# Side-chain preferences of a minibinder against ribosomal protein uS15

The target is uS15, a protein of the small ribosomal subunit, from Methylacidiphilum infernorum.

Target sequence: MEVETDKKKLIESFRLHEKDTGSAVVQVALLTQKIKRLTAHLQNNRKDHSSRRGLLRMVNRRRKLLEYLNRTEPEKYREMLSRLSLRK

Starting binder, 67 residues: MSEEERAELLAVAIEELILLIIIAQVVVERFESGDGDDGMSDEEILELLRDSARMARDSVRDYRRNQ

A model of the two together, with the target as the first chain:
Amino acid sequence: MEVETDKKKLIESFRLHEKDTGSAVVQVALLTQKIKRLTAHLQNNRKDHSSRRGLLRMVNRRRKLLEYLNRTEPEKYREMLSRLSLRK
Amino acid sequence: MSEEERAELLAVAIEELILLIIIAQVVVERFESGDGDDGMSDEEILELLRDSARMARDSVRDYRRNQ
Repeated sequence: MEVETDKKKLIESFRLHEKDTGSAVVQVALLTQKIKRLTAHLQNNRKDHSSRRGLLRMVNRRRKLLEYLNRTEPEKYREMLSRLSLRK
Repeated sequence: MSEEERAELLAVAIEELILLIIIAQVVVERFESGDGDDGMSDEEILELLRDSARMARDSVRDYRRNQ
């Protein structure tokens, strides 16, 4: 399987924009984008059960990464929540 | 507070509520089917639901605080 070029470009964009290029910060940003897109998709495709389960896995993964950020880099955690419209 | 800031708070609250609804739907389906093949334990699902409800409540509270 070929690696998607759009994914790499997105990762680099968030790293440059966020000032902290740590893997957790990038993963949270990518997950947030995917969650928003999939949530919108599911509003119009209620029968897509596998996508709903994938959504839960992504939200749980993001939650765990945010807990990690809160433990290790609390100031960046707050900044990340504000920039991604995630509430404390 | 500007109307733009108020609209942003509302958008955040709506997004959190939509996510909470979808999570609740998956929890109901999981309970009814007995199938937990989403890679999460029951405890993880409960924690996710609890956190989502708290985030939604807080976002609604922030919006209402700025009426």

The site is mostly helical. Target L42, L55, L56 and V59 form a nonpolar patch, bordered by polar Q43 and N60 and basic K36, R52, R63 and K64, with the tail from S85 to K88 at one end. The binder covers it with two helices joined by a loop.

All structures and outcomes here come from prediction, and none has been checked by experiment. Each round makes one or two replacements in the best design so far and is judged against it.

## The rim and the target's tail

Round 1, I18R, is computed to be favorable. On binder helix 1, isoleucine lies against target T39 and Q43, while arginine keeps only Q43. Binder E29 also loses a hydrogen bond to target H49, and binder D51 a salt bridge to target R63. A polar residue may suit this rim, but the contacts do not explain the gain. R18 is kept.

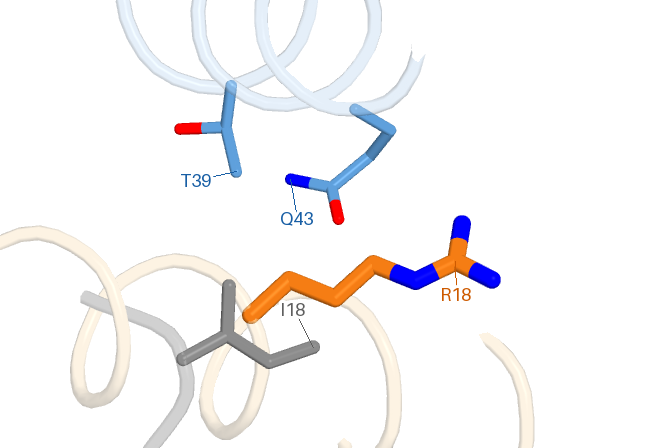
I18R beside target T39 and Q43, with the old side chain gray, the new one orange and target residues blue. These views use one predicted model apiece and draw its polar contacts as dashes; only those that persist from model to model count as bonds in the text.

Round 2 brings D37P+D51H, a better predicted binder. In the binder's loop, position 37 trades a salt bridge with target R53 for nonpolar contact with target L56. On helix 2, histidine rests against target R63 as aspartate did, and binder E47 joins it. Extra cover for the nonpolar patch may help, though this round cannot separate the replacements. Both are carried forward.

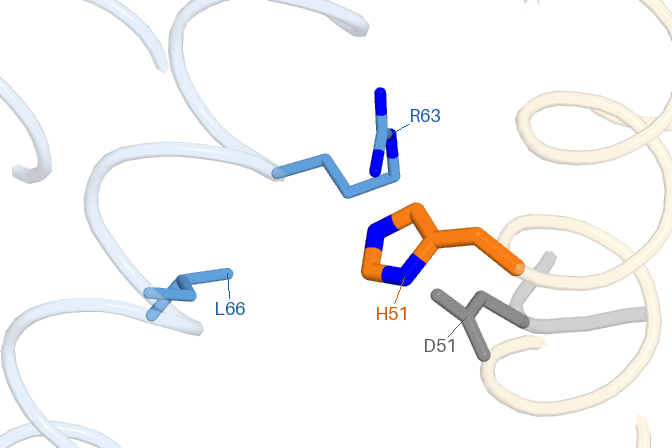
D51H with target R63 and L66.

In round 3, S59V is disfavored by the calculation. Neither residue at this helix 2 position makes lasting contact with the target, yet binder E15 loses its salt bridge to target K36 and binder R18 leaves target Q43. The effect is presumably indirect, and serine stays.

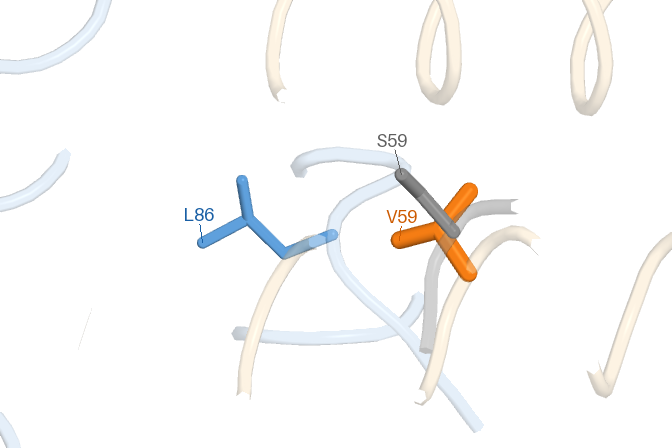
S59V near target L86.

M55I, in round 4, is predicted to diminish binding. Methionine on helix 2 reaches target L86, whereas isoleucine meets target R87 instead. Binder V12 and E15 lose their links to target S85 and K36, despite gains around the binder's loop. Isoleucine branches close to the backbone and may lack the reach needed here.

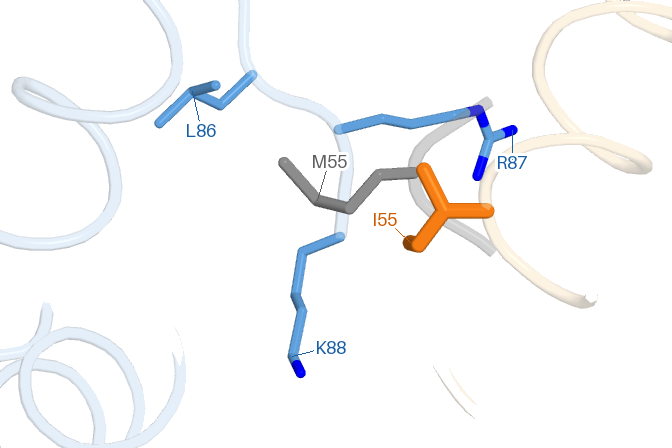
M55I with target L86, R87 and K88.

Round 5 tries I45L+D62E, which the calculation favors. Both sit on helix 2. Position 45 has no stable target contact before or after, and glutamate stays against target R87 without the salt bridge that aspartate made. The contacts offer no explanation, although both new residues generally form helices more readily than the old ones. The pair is kept.

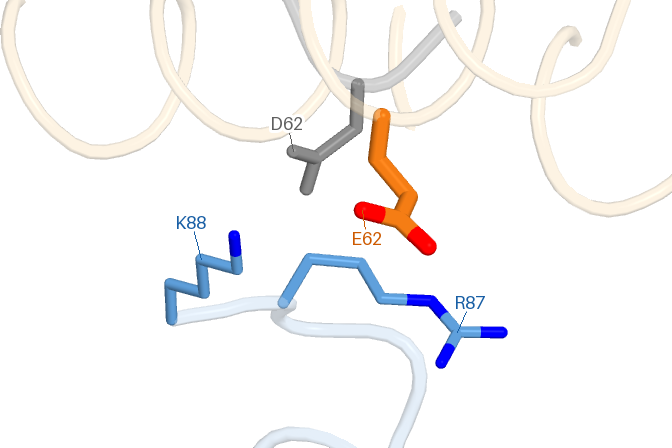
D62E beside target R87 and K88.

## The central patch and its polar border

Round 6, E29A+M40S, gives a poorer predicted binder. Alanine on helix 1 gives up the salt bridge to target R52, and serine in the loop no longer reaches target N60. Binder E44 also loses its bonds to target N60 and K64. Either shortened side chain could be responsible.

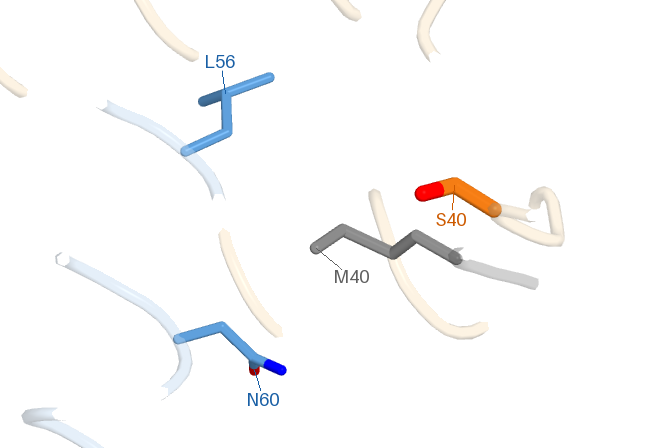
M40S with target L56 and N60.

In round 7, E44V+L48R is computed to be strongly unfavorable. On helix 2, E44 hydrogen-bonds to target N60 and pairs with target K64, while valine only grazes N60. Binder L48 covers target L56, V59 and N60, but arginine leaves the two nonpolar residues for N60 and R63. New hydrogen bonds apparently cannot repay the combined loss of a salt bridge and nonpolar packing.

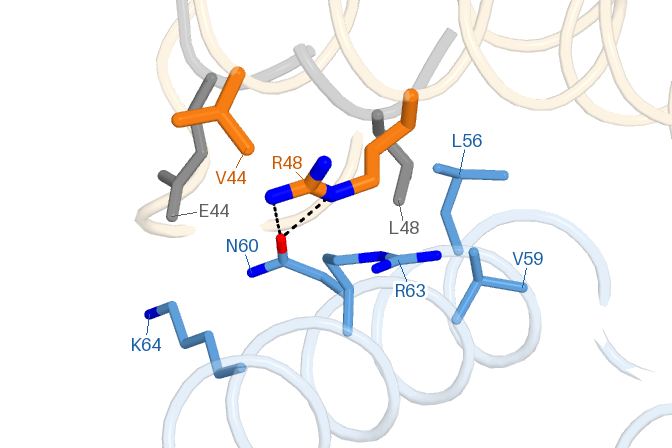
L48R and E44V among target L56, V59, N60, R63 and K64.

R18Q+V26D, round 8, is a far poorer predicted binder. Beforehand, binder R18 touches target Q43, and V26 on helix 1 lies against target R52 and L56. The variant cannot be placed reliably, so its contacts are unknown. Burying a carboxylate beside a leucine is a plausible cost, though R18Q may contribute.

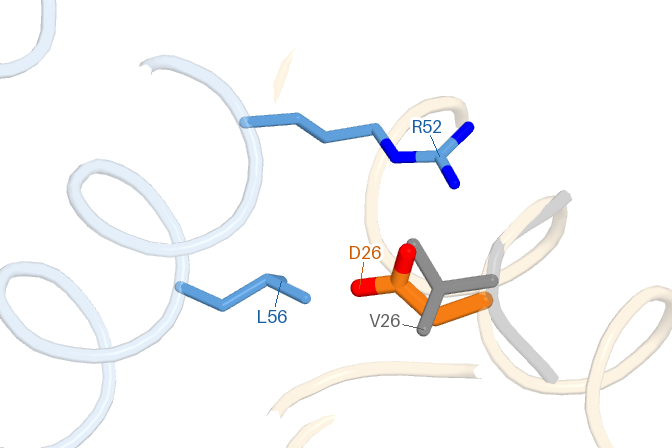
V26D overlaid on the earlier design's pose, with target R52 and L56.

Round 9, L48E+M55Q, leaves predicted binding about level. Glutamate loses target L56 but keeps V59, hydrogen-bonds to N60 and forms a salt bridge with R63. Glutamine exchanges contact with target L86 for hydrogen bonds to the backbone of target R87 and K88. Well-matched polar contacts seem able to offset lost packing, but with no net gain, binder L48 and M55 remain.

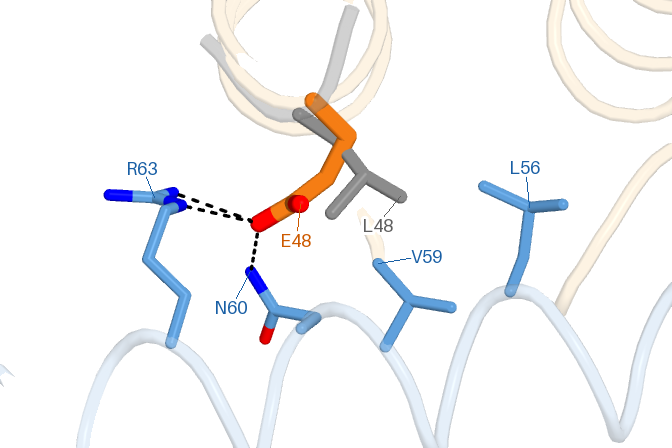
L48E with target L56, V59, N60 and R63.

## The end of helix 2 and the face of helix 1

With E62K in round 10, the calculation shows essentially no preference. Glutamate lies along target R87, while lysine touches target S85 and hydrogen-bonds to the backbone of target S82. An acid is evidently not essential here, perhaps because lysine finds other partners. E62 is retained.

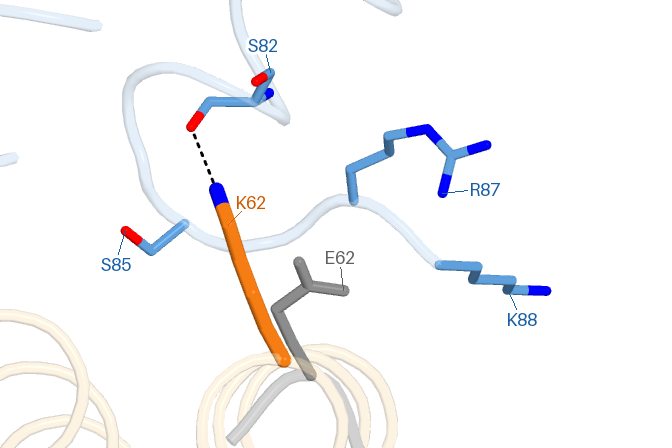
E62K near target S82, S85, R87 and K88.

Round 11, R18L+I23R, is predicted to diminish binding sharply. Binder R18 starts against target Q43, and I23 only brushes target L56 and V59. No trustworthy arrangement emerges for the variant. Since position 18 also holds a nonpolar residue in the starting design, the likelier culprit is the charge that I23R aims at the nonpolar patch, but it is not tested alone.

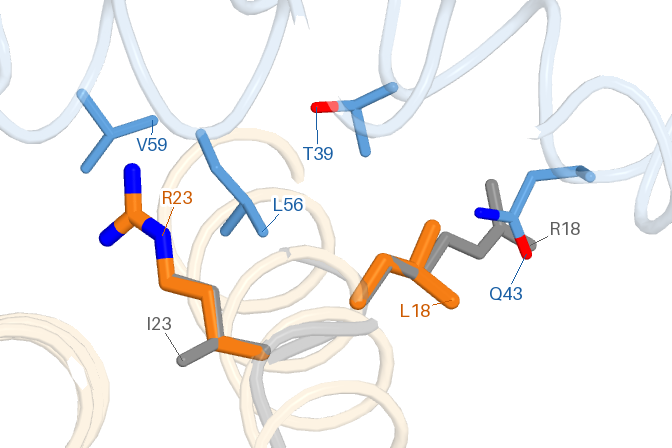
I23R and R18L overlaid on the earlier design's pose, with target T39, Q43, L56 and V59.

Q25E+H51D is disfavored by the calculation in round 12. On helix 1, position 25 goes from skimming target R52 to a salt bridge with target R46, while aspartate at 51 loses most of histidine's contact with target R63. Adding acids near a basic surface is no guarantee of improvement, and the lost packing may outweigh the new charge pair.

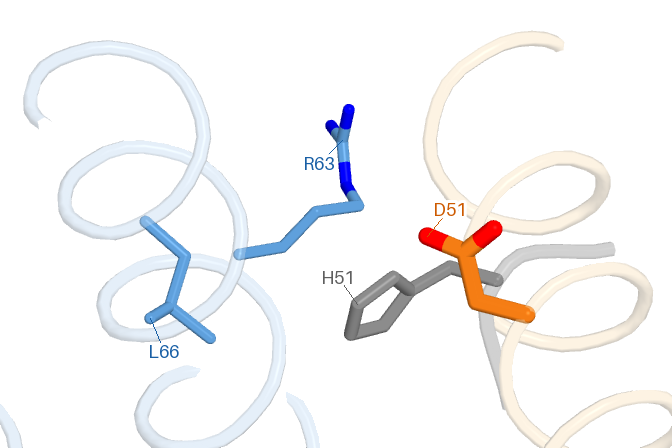
H51D beside target R63 and L66.

## Contacts across both helices

Round 13, E29W+L48Y, is computed to be highly unfavorable. Tryptophan swaps the salt bridge with target R52 for contact with target H49, and tyrosine keeps target L56 and N60 but loses V59. The binder shifts, pulling its I22 away from target L42, R52 and L55. One or both rings may be too bulky for the original fit.

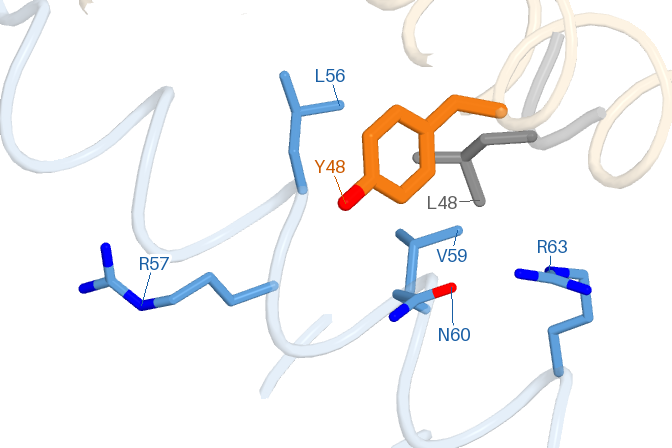
L48Y among target L56, R57, V59, N60 and R63.

In round 14, E29R+E62L makes a much poorer predicted binder. Arginine finds no steady partner where glutamate paired with target R52. The binder moves, so that position 62 leaves target R87 for target L42 and Q43, and binder E44 loses its bonds to target N60 and K64. Charge repulsion at 29, a leucine seeking nonpolar cover, or both could drive the move.

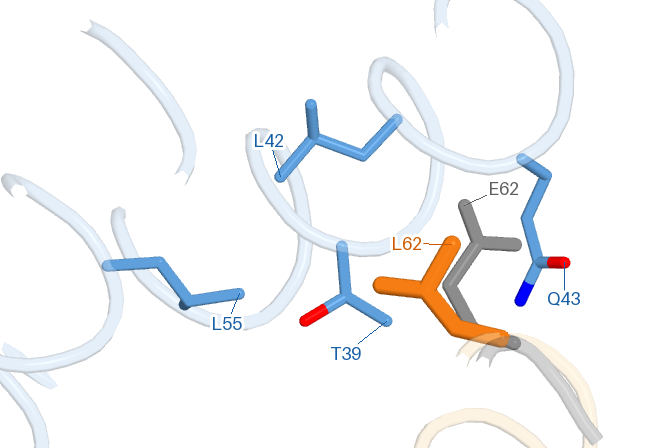
E62L with target T39, L42, Q43 and L55, the old binder overlaid on the new pose.

Round 15, L19M+E62R, is predicted to diminish binding. On helix 1, leucine touches target L55 and V59, while methionine keeps only V59. Arginine at 62 puts a positive charge close to target R87. Lysine is tolerated at that position, so any penalty probably depends on where the charge lands, and the lost leucine contact may matter as much.

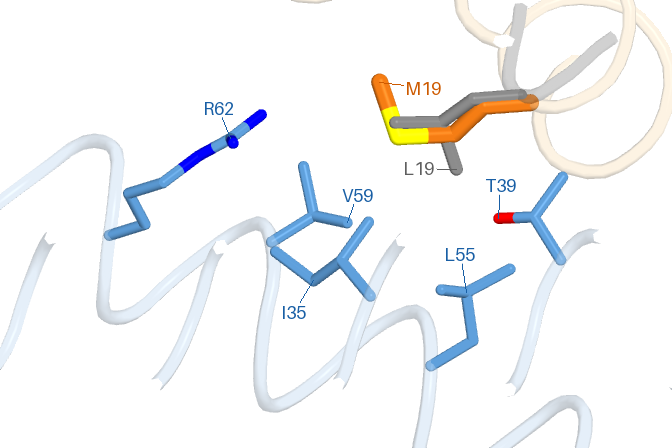
L19M with target I35, T39, L55, V59 and R62.

## The target's tail and R63

M55V, round 16, is strongly disfavored by the calculation. Valine loses methionine's contact with target L86 and finds no substitute. Binder E44 also drops its hydrogen bond to target N60, although binder Q25 gains one to target R46. Together with the isoleucine and glutamine variants, this suggests that position 55 needs a long side chain with no branch near the backbone.

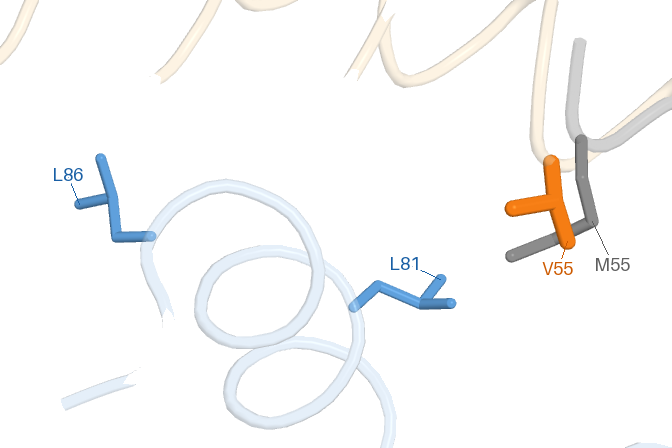
M55V near target L81 and L86.

Round 17 tests V12K+P37A, which is computed to be roughly neutral. Lysine on helix 1 touches target S85 as valine does. Alanine keeps little of proline's contact with target L56, while binder D38 picks up target R53 and binder E44 loses its hydrogen bond to target N60. Both positions appear fairly tolerant, and neither replacement is kept.

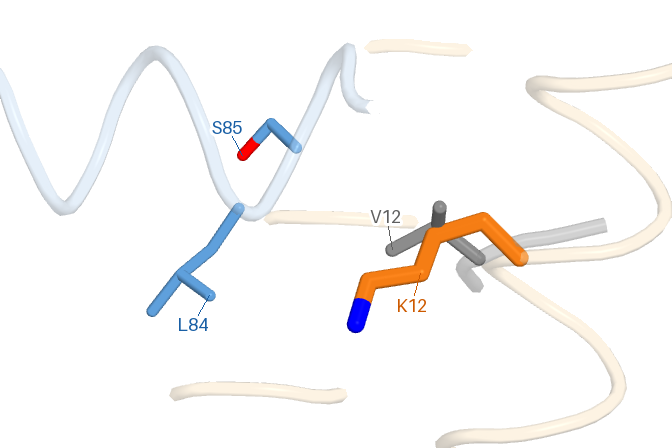
V12K beside target L84 and S85.

In round 18, H51N yields a poorer predicted binder. Both side chains lie against target R63, so the contacts alone do not account for the difference. Histidine's ring may offer the arginine a broader surface than a small amide does, which would also fit the results with aspartate.

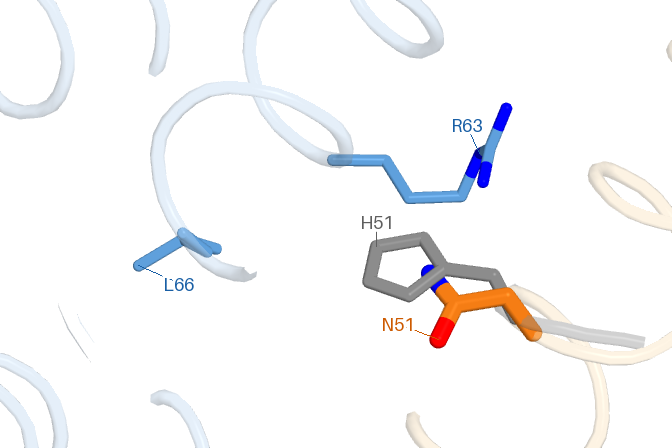
H51N with target R63 and L66.

## The whole interface

The best design overall comes from round 5 and carries I18R+D37P+I45L+D51H+D62E. It is a far better predicted binder than the start.

Final sequence: MSEEERAELLAVAIEELRLLIIIAQVVVERFESGDGPDGMSDEELLELLRHSARMARDSVREYRRNQ

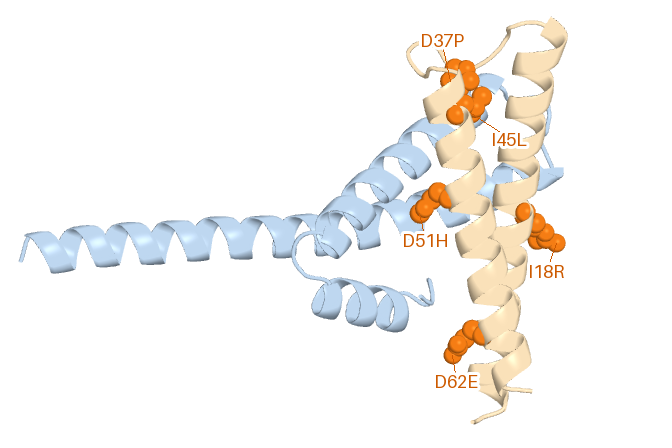
The final complex, with the target pale blue, the binder pale orange and side chains that differ from the start as orange spheres.

The predictions favor a center of medium-sized aliphatic side chains, with binder L19, I22, V26 and L48 covering target L42, L55, L56 and V59. Around it they favor acids at binder 29 and 44, paired with target R52 and K64. That picture rests on contacts and paired replacements. Single replacements give firmer support to arginine over isoleucine at binder 18, histidine over asparagine at 51, serine over valine at 59, and methionine at 55, where it reaches target L86.

Binder positions 12, 37 and 62 allow some variety, and L48E+M55Q holds level with polar partners for both residues. The predictions argue against isoleucine or valine at 55. Less certainly, because these changes come in pairs, they also argue against charge at 23 or 26, arginine or tyrosine at 48, and removing the acids at 29 and 44.